User: The target is a WGR domain-containing protein from an unclassified Sphingopyxis.

Target sequence: MGSIEKYLTSPNDQEQVVISKRDDATFTFQRRWRDGTGWGPLGPECGIYDSALTAETEAMQQVPWMAKLRQ

Starting antibody Fv, numbered sequentially along each chain: VH: QVQLQQPGTDLVKPGASVKLSCKASGYDFTKTAMHWVKQRPGQGLEWIGNINPLTSGTNQNEKFKNKATLTVDKSSSTAYMHLSSLTSEDSAVYYCAIAYDGSEYWGQGTTLTVSS VL: DIVMTQSQKFMSTSVGDRVSVTCKASQNINSNVAWYQQKPGQSPKALIYSASIRFSGVPDRFTGSGSGTDFTLTISDVQSEDLTEYFCEQYFSWPFTFGGGTKLEIK

All structures and binding outcomes here are computed predictions, not measurements.

I'm tempted to drop light p.Tyr91Arg, which replaces a CDR-L3 ring resting against target Trp65, Lys68 and Leu69. Would I miss a better binder?

Advisor: No, drop it; predicted binding declines sharply. The variant has no reliably modelled pose. Losing the ring's fit against this helix probably hurts, and Lys68 may also repel arginine.

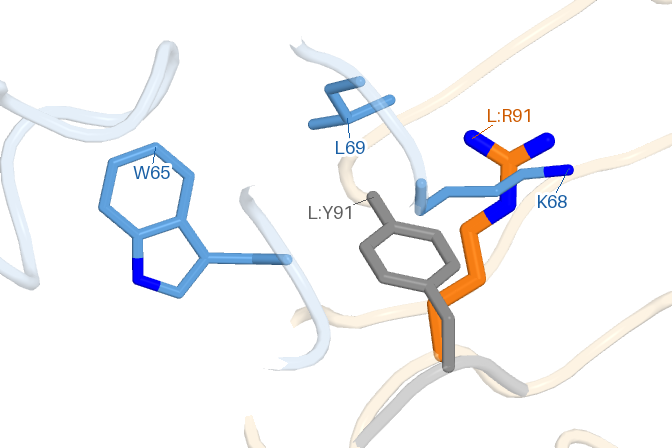
Light p.Tyr91Arg overlaid on the parent's pose, with the old side chain gray, the new one orange, and target Trp65, Lys68 and Leu69 blue. Each close-up shows one of several predicted models, with close polar atoms joined by dashes; the discussion ignores those that don't recur across predictions.

User: Light Ser50, in CDR-L2, only grazes target Pro11, Asn12 and Leu69. Tell me plainly whether light p.Ser50Met helps or harms.

Advisor: It helps predicted binding, and this variant becomes the parent. Methionine lies against all three residues plus target Trp65, so its long, flexible side chain probably fills space that serine leaves open.

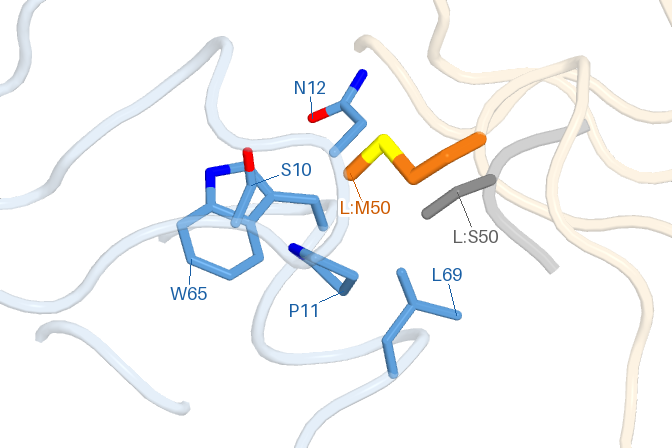
Light p.Ser50Met with target Ser10, Pro11, Asn12, Trp65 and Leu69.

User: How does heavy p.Thr32Ile with heavy p.Glu104Asn look? In CDR-H1, Thr32 hydrogen-bonds to target Arg70's backbone and touches Gln71; in CDR-H3, Glu104 forms a salt bridge with target Lys68.

Advisor: Poor; modelled binding deteriorates. Ile32 leans on Arg70 without the hydrogen bond, Asn104 makes no lasting contact, and heavy Ala99 loses target Leu69. The missing salt bridge is a plausible cause, but either edit could contribute.

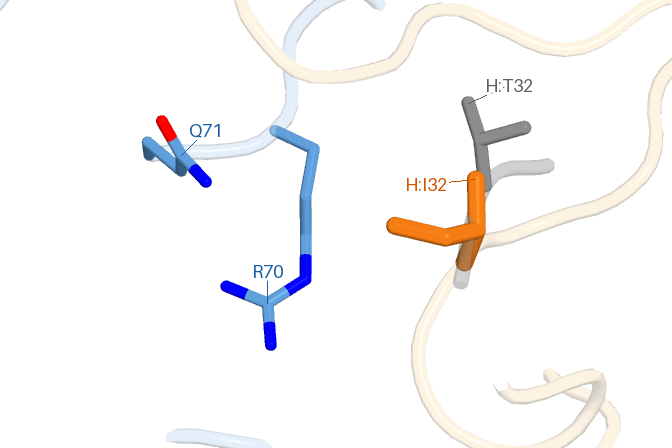
Heavy p.Thr32Ile with target Arg70 and Gln71.

User: Light Ser31, in CDR-L1, brushes target Asn12, while light Met50 has the contacts just described. If the binder carried light p.Ser31Gly and light p.Met50Ser, would binding get stronger?

Advisor: Yes, it is predicted to, and this becomes the parent. Gly31 still only brushes Asn12, and Ser50 sits against Asn12 alone. The backbone of light Asn30 gains a hydrogen bond to Asn12, while heavy Tyr100 loses contact with target Gln71.

With Ser50 restored, Gly31 is the only difference from the start, so it accounts for the gain over that design. Glycine may let the loop adopt a better-fitting backbone shape.

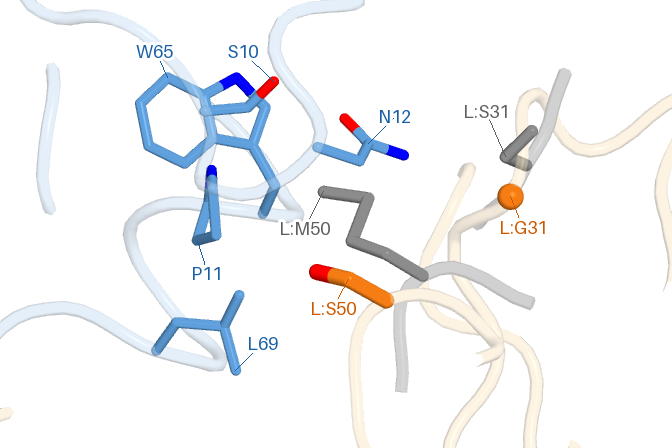
Light p.Met50Ser and p.Ser31Gly with target Ser10, Pro11, Asn12, Trp65 and Leu69.

User: Next door, light Asn32 hydrogen-bonds to target Glu15. Does light p.Asn32Ala reduce affinity?

Advisor: Yes, it reduces predicted affinity. Alanine makes only faint contact with target Asn12. Its methyl group cannot donate a hydrogen bond to the Glu15 carboxylate, which likely explains the loss.

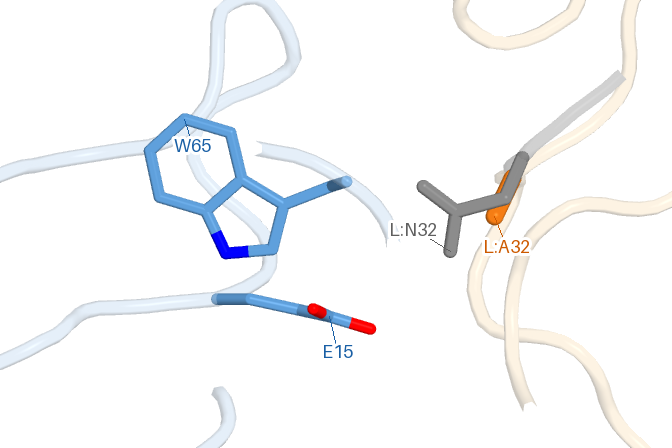
Light p.Asn32Ala with target Glu15 and Trp65.

User: With light p.Tyr91Glu replacing the ring against target Trp65, Lys68 and Leu69, is binding tightened or loosened?

Advisor: Greatly loosened, by the look of the prediction. Glutamate touches Lys68 and forms salt bridges with it and target Arg70, and heavy Ala99 also gains contact with Lys68. Yet position 91 no longer covers Trp65 or Leu69. Apparently the new charge pairs cannot repay that lost hydrophobic packing.

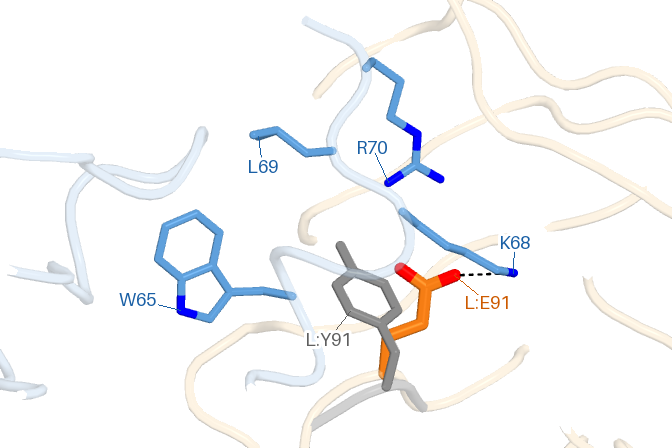
Light p.Tyr91Glu with target Trp65, Lys68, Leu69 and Arg70.

User: Light Tyr49, a framework residue, rests on target Pro11 and Leu69. I'm tempted to skip light p.Tyr49Phe. Would I miss a better binder?

Advisor: No, it is predicted to bind about the same, so the parent stays. Phenylalanine keeps both contacts, suggesting that the ring does the work and the hydroxyl adds little.

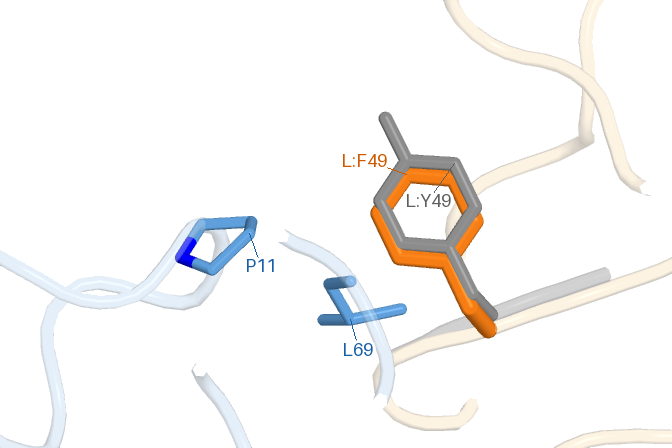
Light p.Tyr49Phe with target Pro11 and Leu69.

User: Heavy Ile51, in CDR-H2, skims target Gln61, and light Asn30 bonds through its backbone to target Asn12. Tell me plainly whether heavy p.Ile51Leu with light p.Asn30Asp helps or harms.

Advisor: The pair harms predicted binding. Both positions keep those contacts, but light Asn32 loses its hydrogen bond to target Glu15. Aspartate's negative charge may repel Glu15, though the heavy edit could share the blame.

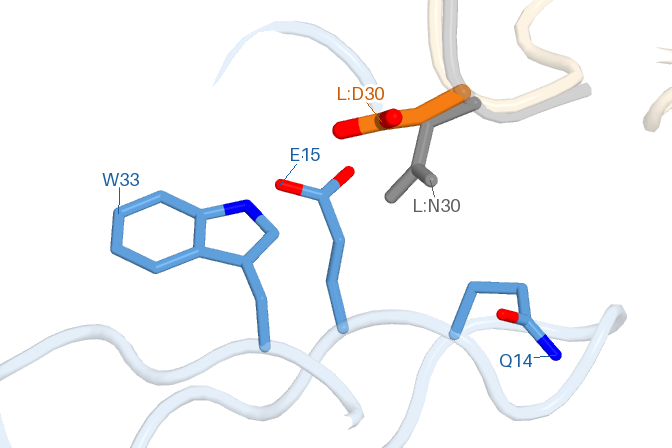
Light p.Asn30Asp with target Gln14, Glu15 and Trp33.

User: How does heavy p.Tyr100Trp with light p.Tyr91Lys look? Tyr100, in CDR-H3, hardly reaches target Gln71, while Tyr91 covers target Trp65, Lys68 and Leu69.

Advisor: Very poor; computed binding deteriorates severely. The pose is too uncertain to assign contacts. Losing Tyr91 could be enough, judging from the other charged replacements, but the tryptophan's effect cannot be separated.

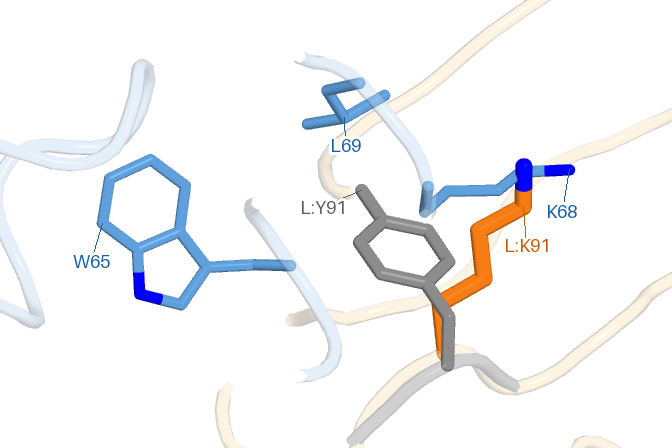
Light p.Tyr91Lys overlaid on the parent's pose, with target Trp65, Lys68 and Leu69.

User: If the binder carried heavy p.Glu104Gln, changing a salt-bridge partner of target Lys68, would binding get stronger?

Advisor: No, it is expected to weaken instead. Glutamine only just touches Lys68. Since it is similar in size to glutamate but neutral, the negative charge seems to be what matters, consistent with the earlier asparagine variant.

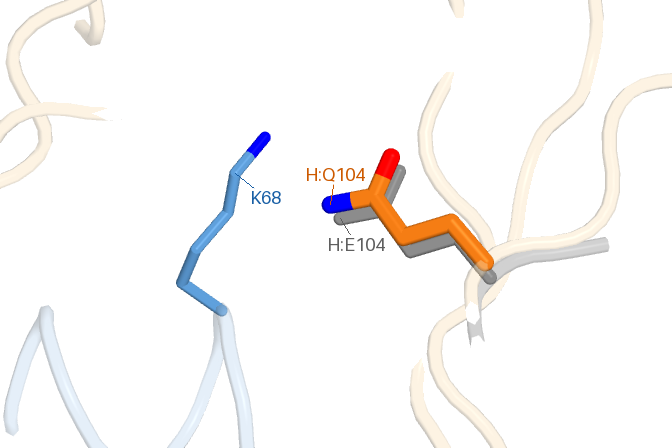
Heavy p.Glu104Gln with target Lys68.

User: Does light p.Tyr49Ile, replacing the ring on target Pro11 and Leu69, reduce affinity?

Advisor: Yes, modelled affinity falls. Isoleucine contacts target Lys68 and Leu69 but gives up Pro11. Hydrogen bonds from heavy Asn50 to target Gln61 and from light Asn30 to target Asn12 also disappear. Given that phenylalanine is tolerated, this site probably needs a flat ring's reach as well as hydrophobicity.

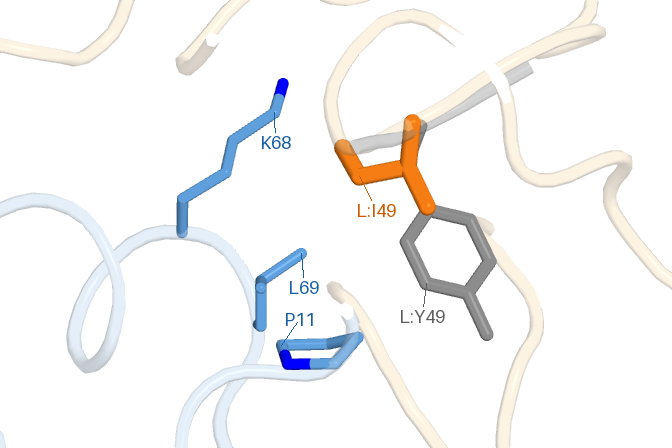
Light p.Tyr49Ile with target Pro11, Lys68 and Leu69.

User: Heavy Asp101, in CDR-H3, grazes target Gln71. With heavy p.Asp101Ser, is binding tightened or loosened?

Advisor: Seemingly neither, in the prediction, so Asp101 stays. Serine's backbone gains a hydrogen bond to Gln71, but a bond to the possibly mobile end of the target chain may be worth little.

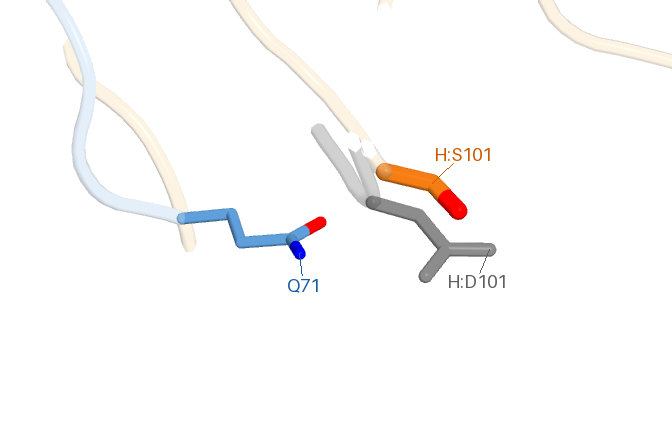
Heavy p.Asp101Ser with target Gln71.

User: Heavy Leu54, in CDR-H2, has no persistent target contact in the parent. Would dropping heavy p.Leu54Ile from the panel mean missing a better binder?

Advisor: No, expected binding is about the same, and the parent stands. Isoleucine just reaches target Thr57, probably burying too little surface to matter.

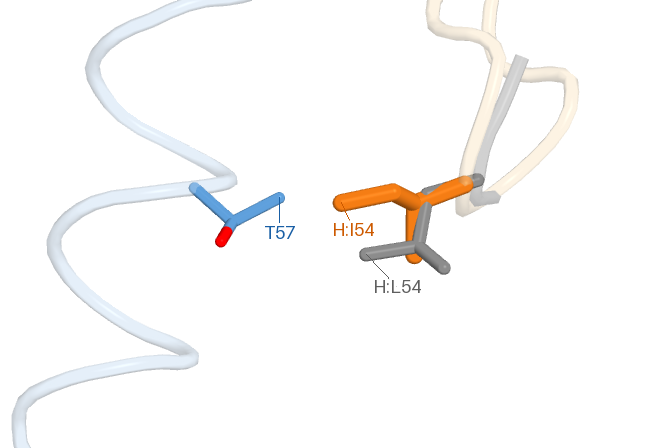
Heavy p.Leu54Ile with target Thr57.

User: In the same loop, heavy Asn52 lies against target Gln61. Tell me plainly whether heavy p.Asn52Leu helps or harms.

Advisor: It helps computed binding, and this variant becomes the parent. Leucine touches target Thr57 and Gln61 only lightly, while heavy Tyr100 regains its packing against target Gln71. The local contacts don't explain the gain; a small shift in the overall fit is one possibility.

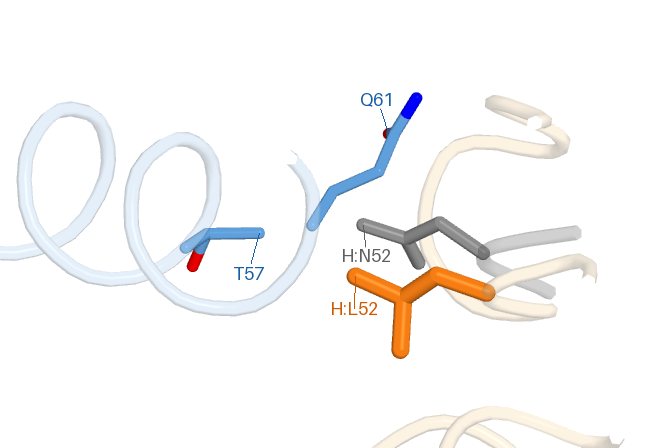
Heavy p.Asn52Leu with target Thr57 and Gln61.

User: Light Trp94, in CDR-L3, sits against target Pro64 and Ala67 and hydrogen-bonds to the backbone of target Gln62. How does light p.Trp94Phe look?

Advisor: Unremarkable, with predicted binding essentially unchanged, so Trp94 stays. Phenylalanine loses the hydrogen bond but keeps the packing, which suggests that covering Pro64 and Ala67 is the main job here.

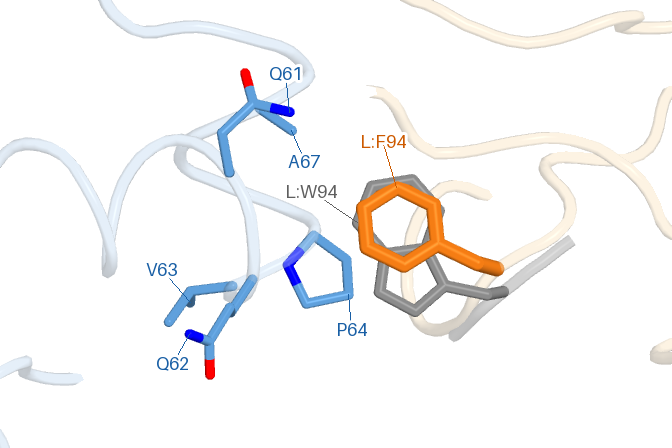
Light p.Trp94Phe with target Gln61, Gln62, Val63, Pro64 and Ala67.

User: Heavy Tyr100 now rests on target Gln71, and light Ser50 on target Asn12. If the binder carried heavy p.Tyr100Leu and light p.Ser50Val, would binding get stronger?

Advisor: No, it is predicted to weaken. Leu100 leaves Gln71 and skims target Arg70, which gains hydrogen bonds with the backbones of heavy Lys31 and Gly102. Val50 keeps Asn12 and adds target Pro11, but light Ile53 loses Pro11. The missing ring or crowding by the branched valine could be responsible; neither edit is isolated.

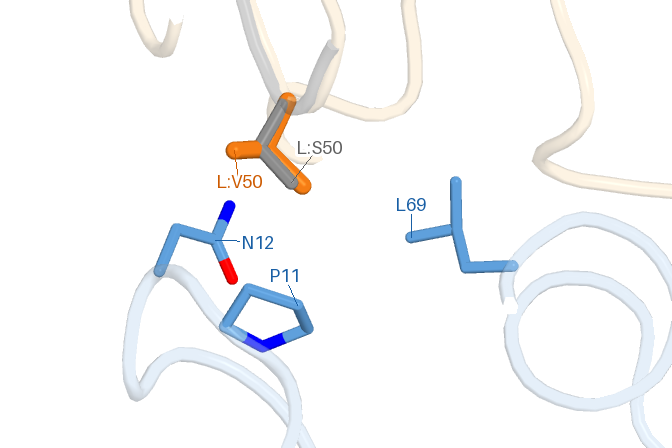
Light p.Ser50Val with target Pro11, Asn12 and Leu69.

User: Heavy His35, in CDR-H1, hydrogen-bonds to target Ala67's backbone, and light Tyr91 still covers target Trp65, Lys68 and Leu69. Does heavy p.His35Tyr with light p.Tyr91Leu reduce affinity?

Advisor: Yes, predicted affinity drops steeply, and no dependable pose emerges. Leucine may be a poor substitute for the broad ring, and tyrosine may be too bulky at heavy position 35, but their shares are unknown.

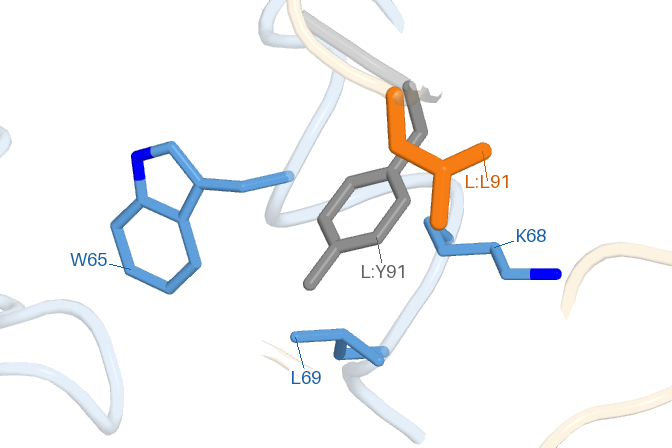
Light p.Tyr91Leu overlaid on the parent's pose, with target Trp65, Lys68 and Leu69.

User: Which variant is best overall?

Advisor: The one carrying light p.Ser31Gly and heavy p.Asn52Leu. It is predicted to bind far better than the start, and its interface is modelled with confidence.

Its sequence: VH: QVQLQQPGTDLVKPGASVKLSCKASGYDFTKTAMHWVKQRPGQGLEWIGNILPLTSGTNQNEKFKNKATLTVDKSSSTAYMHLSSLTSEDSAVYYCAIAYDGSEYWGQGTTLTVSS VL: DIVMTQSQKFMSTSVGDRVSVTCKASQNINGNVAWYQQKPGQSPKALIYSASIRFSGVPDRFTGSGSGTDFTLTISDVQSEDLTEYFCEQYFSWPFTFGGGTKLEIK

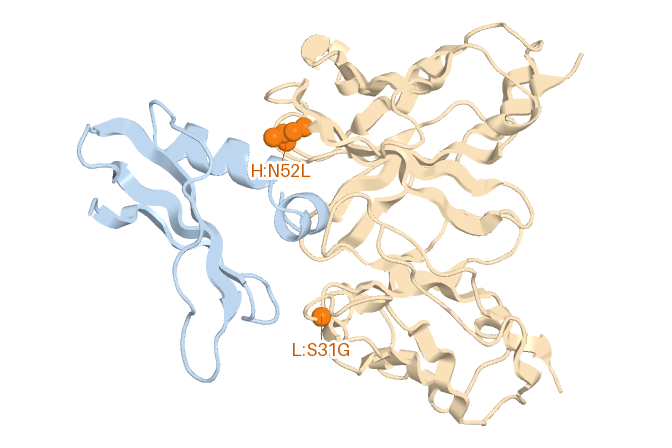
The final complex, with the target pale blue, the binder pale orange and the side chains that differ from the start as orange spheres.

User: What does this target want from a binder?

Advisor: The predictions favor aromatic rings against the target's helical stretch from Pro64 to Leu69. Light Tyr91 appears central, since every variant replacing it fares far worse. Light position 49 accepts tyrosine or phenylalanine, and light position 94 tryptophan or phenylalanine.

They also favor matched polar partners: negatively charged heavy Glu104 for target Lys68, and the hydrogen-bond donor light Asn32 for target Glu15. In the final model, light Tyr36, Glu89 and Phe96 also surround Lys68, heavy His35 bonds to target Ala67, and heavy Thr55 and Asn59 bond to target Gln61, though no variant probes these individually. Where direct contact is slight, glycine at light position 31 and leucine at heavy position 52 are preferred.

The predictions argue against putting a charge at light position 91, trading the ring at light position 49 for isoleucine, neutralizing heavy Glu104, trimming light Asn32 to alanine and, less certainly, adding an acid near target Glu15. Extra salt bridges or hydrogen bonds are no reason to give up the aromatic packing.